# A nanobody against a halobacterial output domain

The surface this nanobody covers combines β-strand, short stretches of helix and the adjoining loops. It belongs to a halobacterial output domain-containing protein from Haloarculaceae, and the sequence shown may be just one domain of that protein.

Target: MDPLVEQRVGRDRSLSTAVVELVASVSNTRIETLPPLYDAVDPDLLDGAFARSGTGLIAFPYNGHIVSVSGDRTVAVYEG

Starting nanobody: QVQLVETGGGLVQPGGSLRLSCAASGFNFSSYIMGWARQVPGKGLEWVSYISSVGVMFYQDSVKGRFTISRDNAKSTVYLQMNSLKPEDTAVYYCATAGDSGGFLEDADSWGQGTQVTVSS

Predicted starting complex, target first:
Amino acid sequence: MDPLVEQRVGRDRSLSTAVVELVASVSNTRIETLPPLYDAVDPDLLDGAFARSGTGLIAFPYNGHIVSVSGDRTVAVYEG
Amino acid sequence: QVQLVETGGGLVQPGGSLRLSCAASGFNFSSYIMGWARQVPGKGLEWVSYISSVGVMFYQDSVKGRFTISRDNAKSTVYLQMNSLKPEDTAVYYCATAGDSGGFLEDADSWGQGTQVTVSS
């Protein structure tokens, strides 16, 4: 399954912020109209998830999409 | 009494698929982390995938893109859909449950009996 959008997030930017921005873009809406990210995933968990190893993948449903965050800091948004 | 019962293991050729199921009872399933670990012959136990009470899914690198974890709270069952299986996936797969603090393997409270998955020509 191919993502709608995929972005490698630099270390100067949080993964949780990148998730919200990409989902808003895919949904053609403003960030403030999205459901709160914390209802879908702990943002602190995302922001710290790969600090130790940089491996693995986290996926979760958010605003009708499936979002994945990989250990190389790639965020991808899929059709739900 | 907590019980976890795995089914769905078997012998499959490389590139094949299997779906593991783990039926749970004796606890409030919907509030626990559920997941899978595997014991590869001659190696230690390693986590494979787990899913939080709110549906956040975690995968180790070696299975991402090939395995999909899911849960059905109404049936108190967690699933592992395993696609594109490789000989390296040969292991006993264990279902486990953990509380919502710490890492999955470190916090695992209860384990099933295991189901054998063998990927071989």

All structures and changes in binding here come from computation, with nothing measured. Residues are numbered sequentially along each chain, without an antibody numbering scheme. Every swap is in the binder, and each variant is built from and compared with the incumbent, the best design so far.

## The CDR2 strand and its neighbors

What does p.Val56Thr do? The binder's Val56, in CDR2, rests against the target's Val41. This swap is predicted to destabilize the complex greatly, and no reliable binding pose emerges. Threonine has nearly the shape of valine but replaces a methyl group with a hydroxyl, which is probably costly to bury against a nonpolar partner.

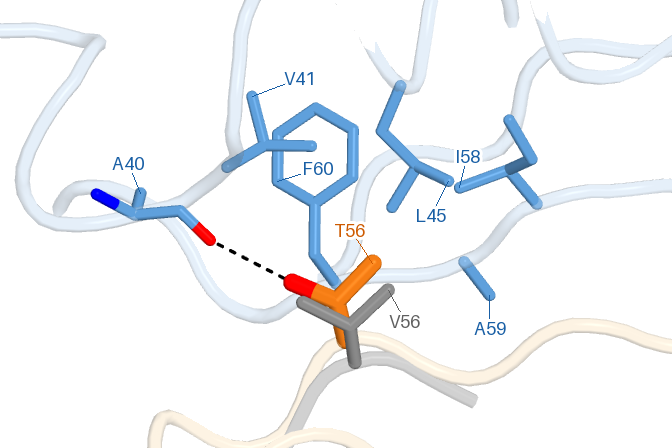
The site of p.Val56Thr with target Ala40, Val41, Leu45 and Phe60, showing the old side chain in gray, the new one in orange and target residues in blue. Dashes in these pictures mark polar contacts in a single prediction; some don't hold up in repeat predictions, and the text doesn't count them.

How does p.Met57Phe/p.Phe58Leu/p.Tyr59Ile fare? Binder Met57 and Tyr59 lie against target Ala59 and Leu57, respectively, and form backbone hydrogen bonds with them, as paired β-strands do. Between them, binder Phe58 contacts target Leu45 and Ile58. The variant is far inferior by the score and cannot be placed with confidence. All three replacements are hydrophobic, so shape seems to matter too, though no single swap can be blamed.

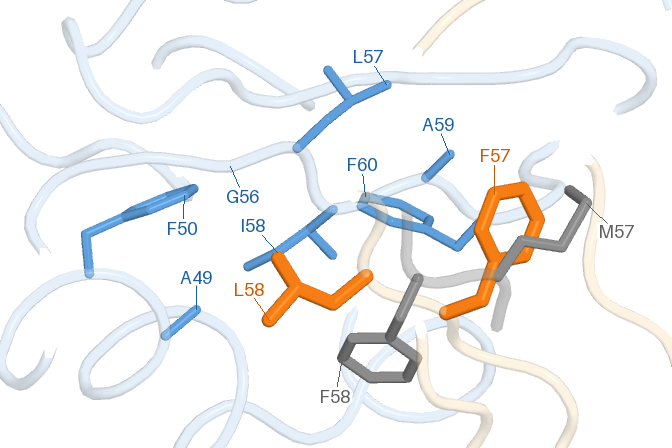
Swaps p.Met57Phe and p.Phe58Leu with target Leu57, Ile58, Ala59 and Phe60.

What follows from p.Gly55Leu? Gly55, in the binder's CDR2 turn, only grazes target Ala59, Phe60 and Pro61. Predicted stability is essentially unchanged, so the incumbent stays. The leucine settles against Pro61, while binder Phe58 leaves target Leu45 and Ile58 for Gly56. The gain and loss in packing may cancel.

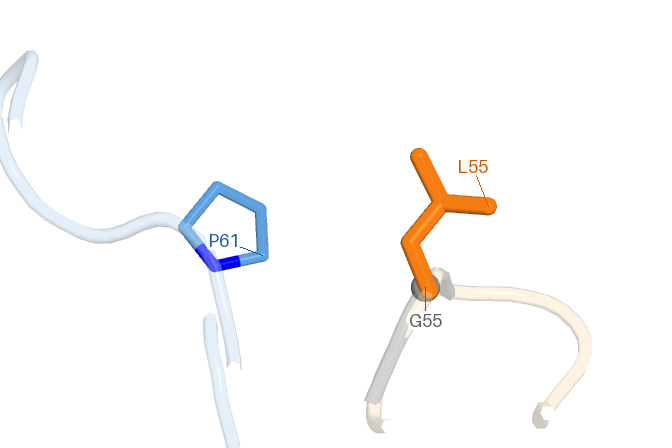
Swap p.Gly55Leu beside target Pro61.

What is the effect of p.Tyr59Met? The binder's tyrosine meets target Leu57 through both backbone and side chain. The swap is predicted to destabilize the complex severely, leaving its arrangement uncertain. Methionine has the same backbone hydrogen-bonding groups, so the likely loss is the broad, rigid ring that covers Leu57.

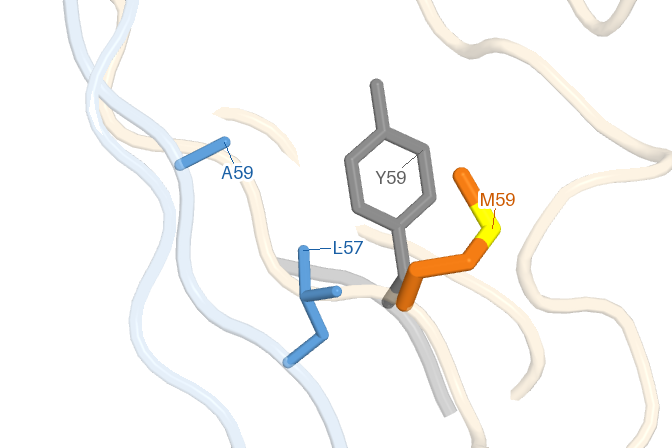
Swap p.Tyr59Met with target Leu57 and Ala59.

## The CDR2 turn and the hydrophobic patch

How does p.Val54Leu/p.Gly55Val/p.Phe58Asn compare? Binder Val54 has no lasting target contact, Gly55 skims the area around target Pro61, and Phe58 lies on target Leu45 and Ile58. By the score, this variant is far inferior, with no dependable pose. A small polar asparagine plausibly suits the hydrophobic patch poorly, but a branched valine in the turn could also contribute.

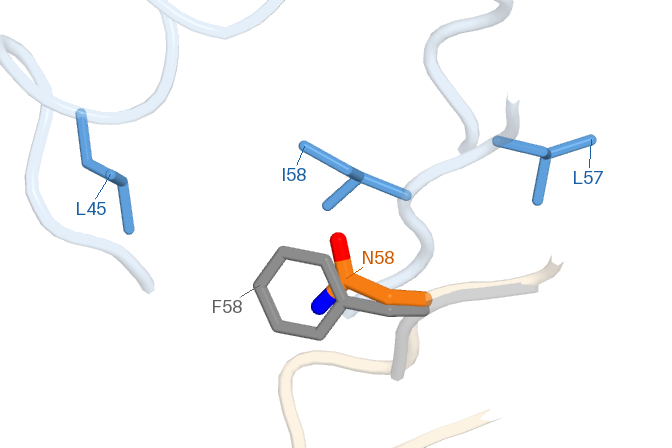
Swap p.Phe58Asn with target Leu45, Leu57 and Ile58.

What about p.Val56Ala/p.Phe58Gln/p.Tyr59Arg? The original side chains cover target Val41, Leu45 with Ile58, and Leu57, in that order. A large destabilization is predicted, and the binder finds no convincing position. Shrinking one side chain and making the others polar or charged probably strips away much of the nonpolar packing, though the effects cannot be separated.

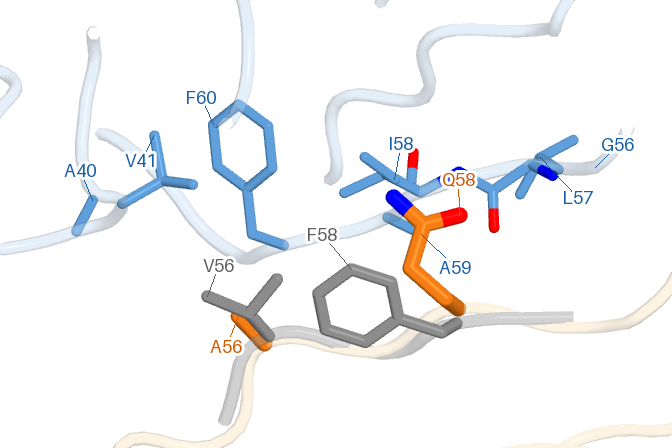
Swaps p.Val56Ala and p.Phe58Gln, laid onto the earlier design's pose, with target Val41, Leu57, Ile58 and Phe60.

What does p.Phe58Leu do by itself? The binder's ring at this position contacts target Leu45 and Ile58. The variant proves far inferior by the score and yields no trustworthy pose. Leucine is hydrophobic but smaller, and in this starting sequence the other contacts may be too weak to make up for the lost surface.

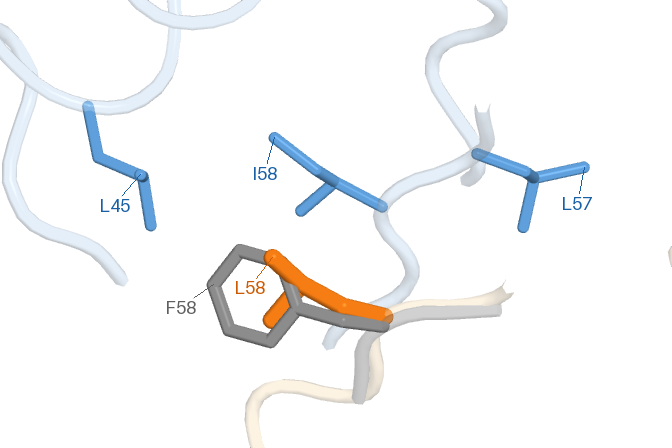
Swap p.Phe58Leu with target Leu45, Leu57 and Ile58.

Where does p.Tyr32His/p.Val54Lys/p.Gly55Leu lead? Neither binder Tyr32, in CDR1, nor Val54 touches the target consistently, and Gly55 only brushes Ala59, Phe60 and Pro61. The combination is predicted to stabilize the complex and becomes the incumbent.

Binder Leu55 now lies on target Pro61, and Lys54 lightly touches target Tyr38, Asp39, Ala40 and Pro61. Binder His32 makes no steady contact. Since p.Gly55Leu alone was neutral, the gain seems to need at least one of the other swaps. Attraction between the lysine and the acidic Asp39 is plausible, although no salt bridge is seen.

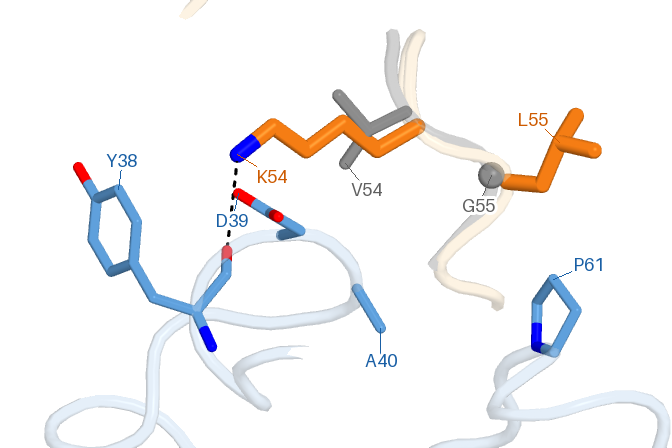
Swaps p.Val54Lys and p.Gly55Leu with target Tyr38, Asp39, Ala40 and Pro61.

How does p.Phe58Leu behave in this new background? Binder Phe58 again starts out against target Leu45 and Ile58. This time the variant is superior by the score, and it takes over as incumbent.

Leucine keeps both contacts while the neighboring interface shifts. Binder Trp47 reaches target Thr55, and binder Tyr59 adds a backbone hydrogen bond to target Gly56. Binder Asp61 gives up target Thr55 and Gly56 for a backbone bond with target Gly54. Perhaps the remodelled turn holds the binder well enough for a smaller side chain to allow a closer fit. The same swap can thus have opposite outcomes in different backgrounds.

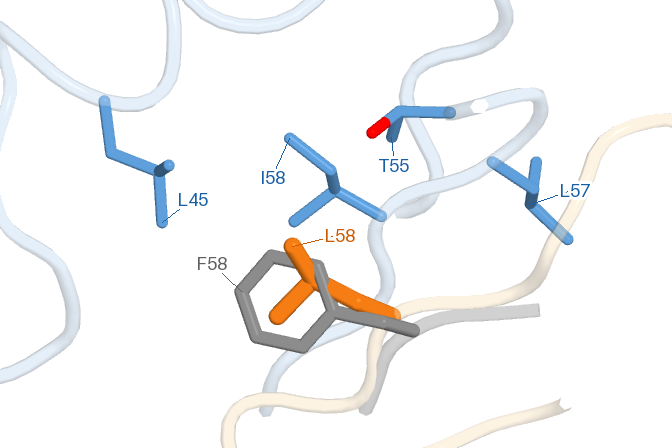
Swap p.Phe58Leu with target Leu45, Thr55, Leu57 and Ile58.

## The two ends of the CDR2 contact

What comes of p.Lys54Tyr/p.Leu58Gln/p.Tyr59Glu? Binder Lys54 grazes target Asp39 and Pro61, and Leu58 sits on target Leu45 and Ile58. Binder Tyr59 covers target Leu57 and bonds to the backbone there and at Gly56. These swaps are predicted to destabilize the complex sharply, and no clear pose survives. Polar groups facing hydrophobic partners are a likely cause, and replacing a positive charge with a net negative one may also suit this acidic target poorly.

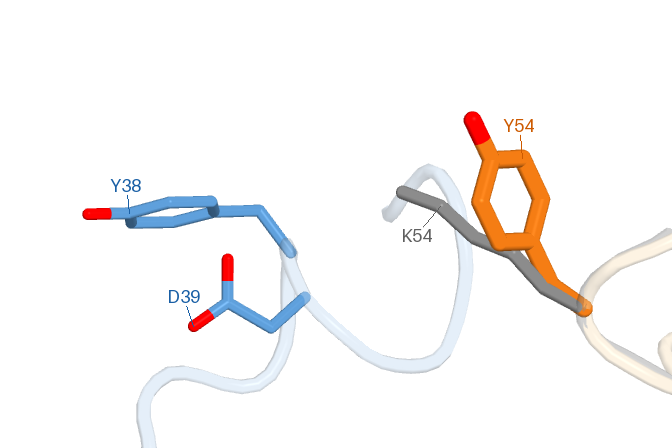
Swap p.Lys54Tyr, laid onto the earlier design's pose, with target Tyr38 and Asp39.

How does p.Lys54Arg/p.Leu55Ala/p.Tyr59His turn out? Binder Lys54 lies near target Asp39, Leu55 on target Pro61, and Tyr59 along target Gly56 and Leu57. The score marks the variant as far inferior, and its placement is unresolved. Arginine preserves the charge, but alanine offers Pro61 little surface and histidine is a smaller, more polar cover for Leu57. Any of the three could contribute.

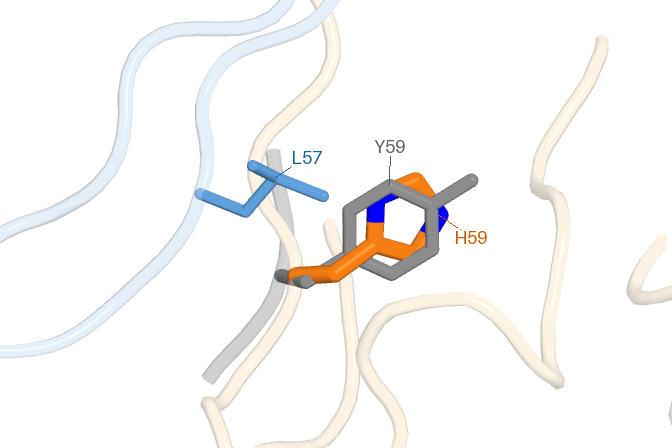
Swap p.Tyr59His beside target Leu57.

## CDR2 and CDR3 around the target's strand and helix

What happens with p.Leu58Phe/p.Tyr59Trp/p.Phe104Arg? Binder Leu58 contacts target Leu45 and Ile58, Tyr59 pairs with target Gly56 and Leu57, and Phe104, in CDR3, has no steady partner. Together the swaps are predicted to stabilize the complex, giving a new incumbent.

Binder Trp59 keeps the backbone bond to target Leu57, though not to Gly56, and spreads over both Leu57 and Ala59. The restored Phe58 rests on target Gly56, while binder Arg104 packs against target Leu45, presumably through its long hydrocarbon stem. Binder Asp61 returns from target Gly54 to Thr55 and Gly56. Binder Trp47 leaves target Thr55, and Met57 stops packing against target Ala59. The broader ring and the added CDR3 contact are both plausible sources of the gain, and neither is isolated.

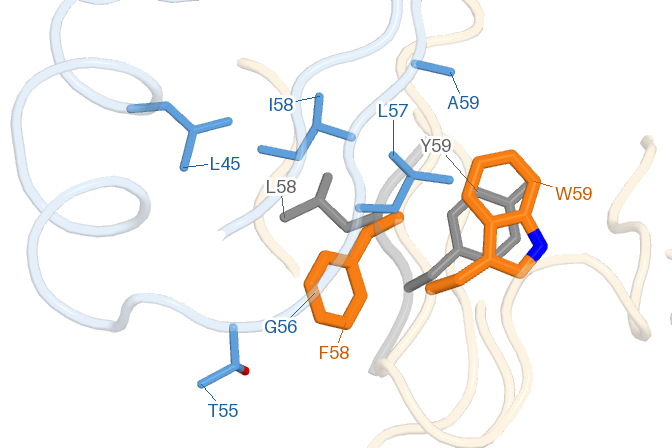
Swaps p.Leu58Phe and p.Tyr59Trp with target Leu45, Gly56, Leu57, Ile58 and Ala59.

What results from p.Phe58Leu/p.Trp59Tyr/p.Arg104Val? Binder Phe58 touches target Gly56, Trp59 spans target Leu57 and Ala59, and Arg104 meets target Leu45. This variant is far inferior by the score. Leu58 contacts target Ile58, and Tyr59 keeps target Leu57 but leaves Ala59 to binder Met57. Val104 has no steady contact, so none of the swapped residues covers target Leu45. That exposure and the smaller ring at 59 may explain the drop.

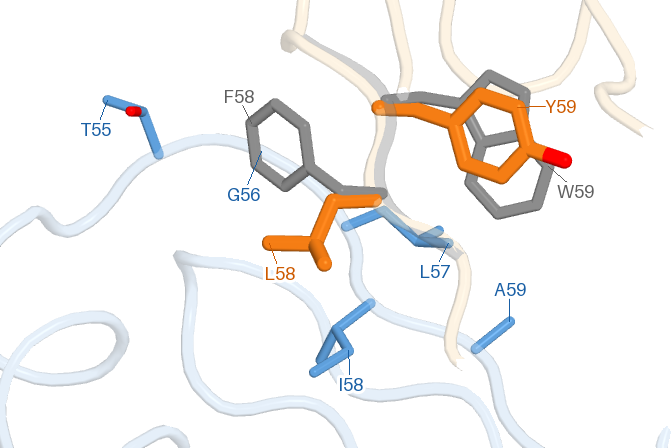
Swaps p.Phe58Leu and p.Trp59Tyr with target Gly56, Leu57, Ile58 and Ala59.

What does p.Leu55Phe/p.Val56Glu/p.Ser101Ala bring? Binder Leu55 lies on target Pro61, Val56 now contacts both target Val41 and Phe60, and Ser101, in CDR3, has no regular contact. The prediction is a heavily destabilized complex with no credible pose. Glutamate is the leading suspect, since it would put a charge in a nonpolar site near target Asp42, where even threonine fared badly. The other swaps may share the cost.

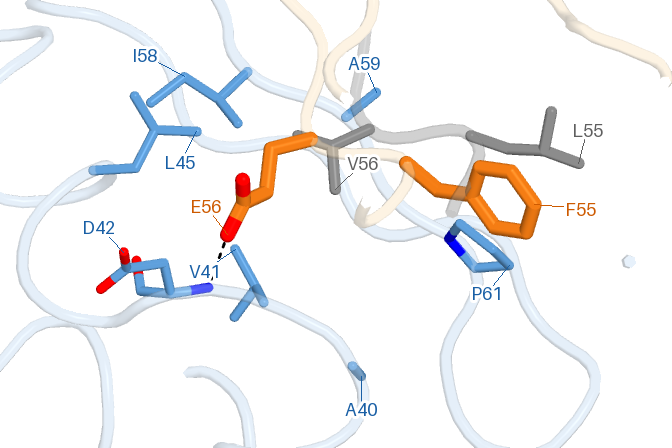
Swaps p.Leu55Phe and p.Val56Glu with target Val41, Asp42, Leu45 and Pro61.

What difference does p.Met57Leu make? In the incumbent, binder Met57 engages the target only through backbone hydrogen bonding with Ala59. The swap is predicted to destabilize the complex greatly, and the pose becomes unreliable. The contacts do not explain this, although a branched side chain might crowd neighbors that flexible methionine avoids.

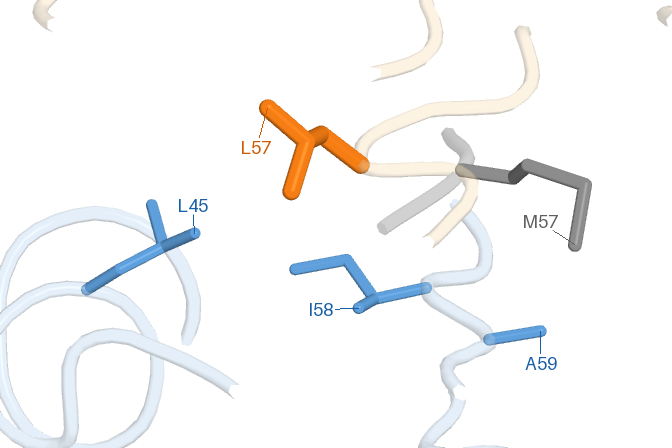
Swap p.Met57Leu, laid onto the earlier design's pose, with target Leu45, Ile58 and Ala59.

How does p.Phe58Trp/p.Gly103Met/p.Arg104Tyr perform? Binder Phe58 sits on target Gly56, while Gly103 grazes target Leu45 and Arg104 packs against it. The variant is inferior by the score. Trp58 retains Gly56, but Met103 makes no steady contact and Tyr104 only brushes Leu45. A looser CDR3 contact with the helix is a reasonable explanation, though the larger ring at 58 is not tested separately.

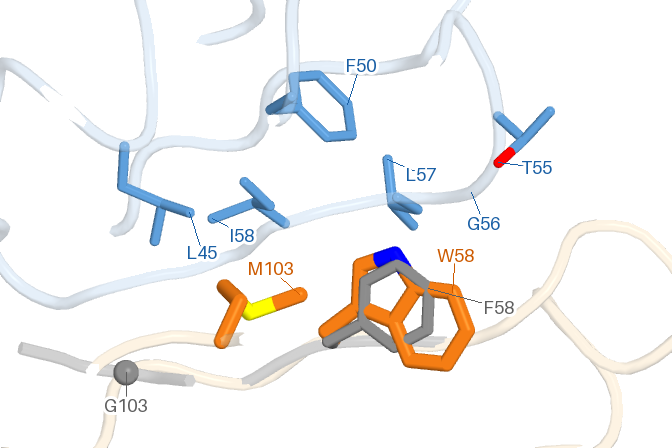
Swaps p.Phe58Trp and p.Gly103Met with target Leu45, Phe50, Gly56 and Ile58.

## The whole interface

The best design overall is the incumbent formed by p.Leu58Phe/p.Tyr59Trp/p.Phe104Arg. Relative to the start it carries p.Tyr32His/p.Val54Lys/p.Gly55Leu/p.Tyr59Trp/p.Phe104Arg. It is far superior to the start by the score, and its interface is predicted with confidence.

Final nanobody: QVQLVETGGGLVQPGGSLRLSCAASGFNFSSHIMGWARQVPGKGLEWVSYISSKLVMFWQDSVKGRFTISRDNAKSTVYLQMNSLKPEDTAVYYCATAGDSGGRLEDADSWGQGTQVTVSS

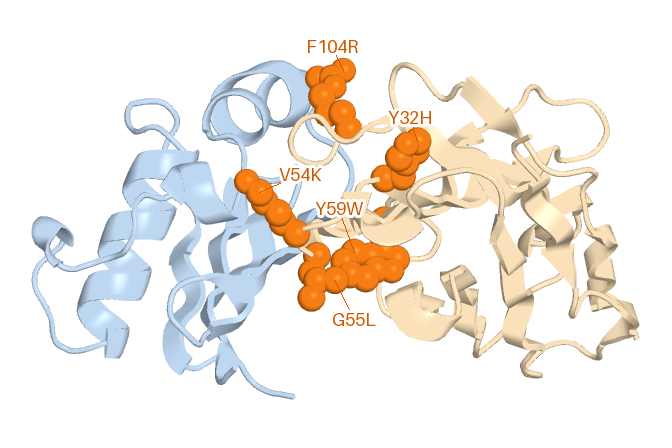
The whole final complex, with the target in pale blue, the binder in pale orange and side chains that differ from the start as orange spheres.

The predictions favor a binder whose CDR2 pairs with the target's strand, with backbone hydrogen bonds from binder positions 57 and 59 to target Ala59 and Leu57. Around that pairing they favor nonpolar valine at 56 against target Val41 and Phe60, methionine at 57, phenylalanine or in some backgrounds leucine at 58, and a large aromatic ring at 59 over target Leu57.

At the margins, binder Leu55 covers target Pro61 and Arg104 reaches target Leu45. Both, like Lys54, His32 and Trp59, earn their place only as parts of combinations. The framework residues Asp61 and Lys64, never swapped, complete the interface along target Thr55 to Leu57.

The predictions argue against polar or charged side chains at binder positions 56 and 58, and against smaller or nonaromatic replacements at 59. Even swaps that look conservative, such as threonine at 56 or leucine at 57, are predicted to cost a great deal.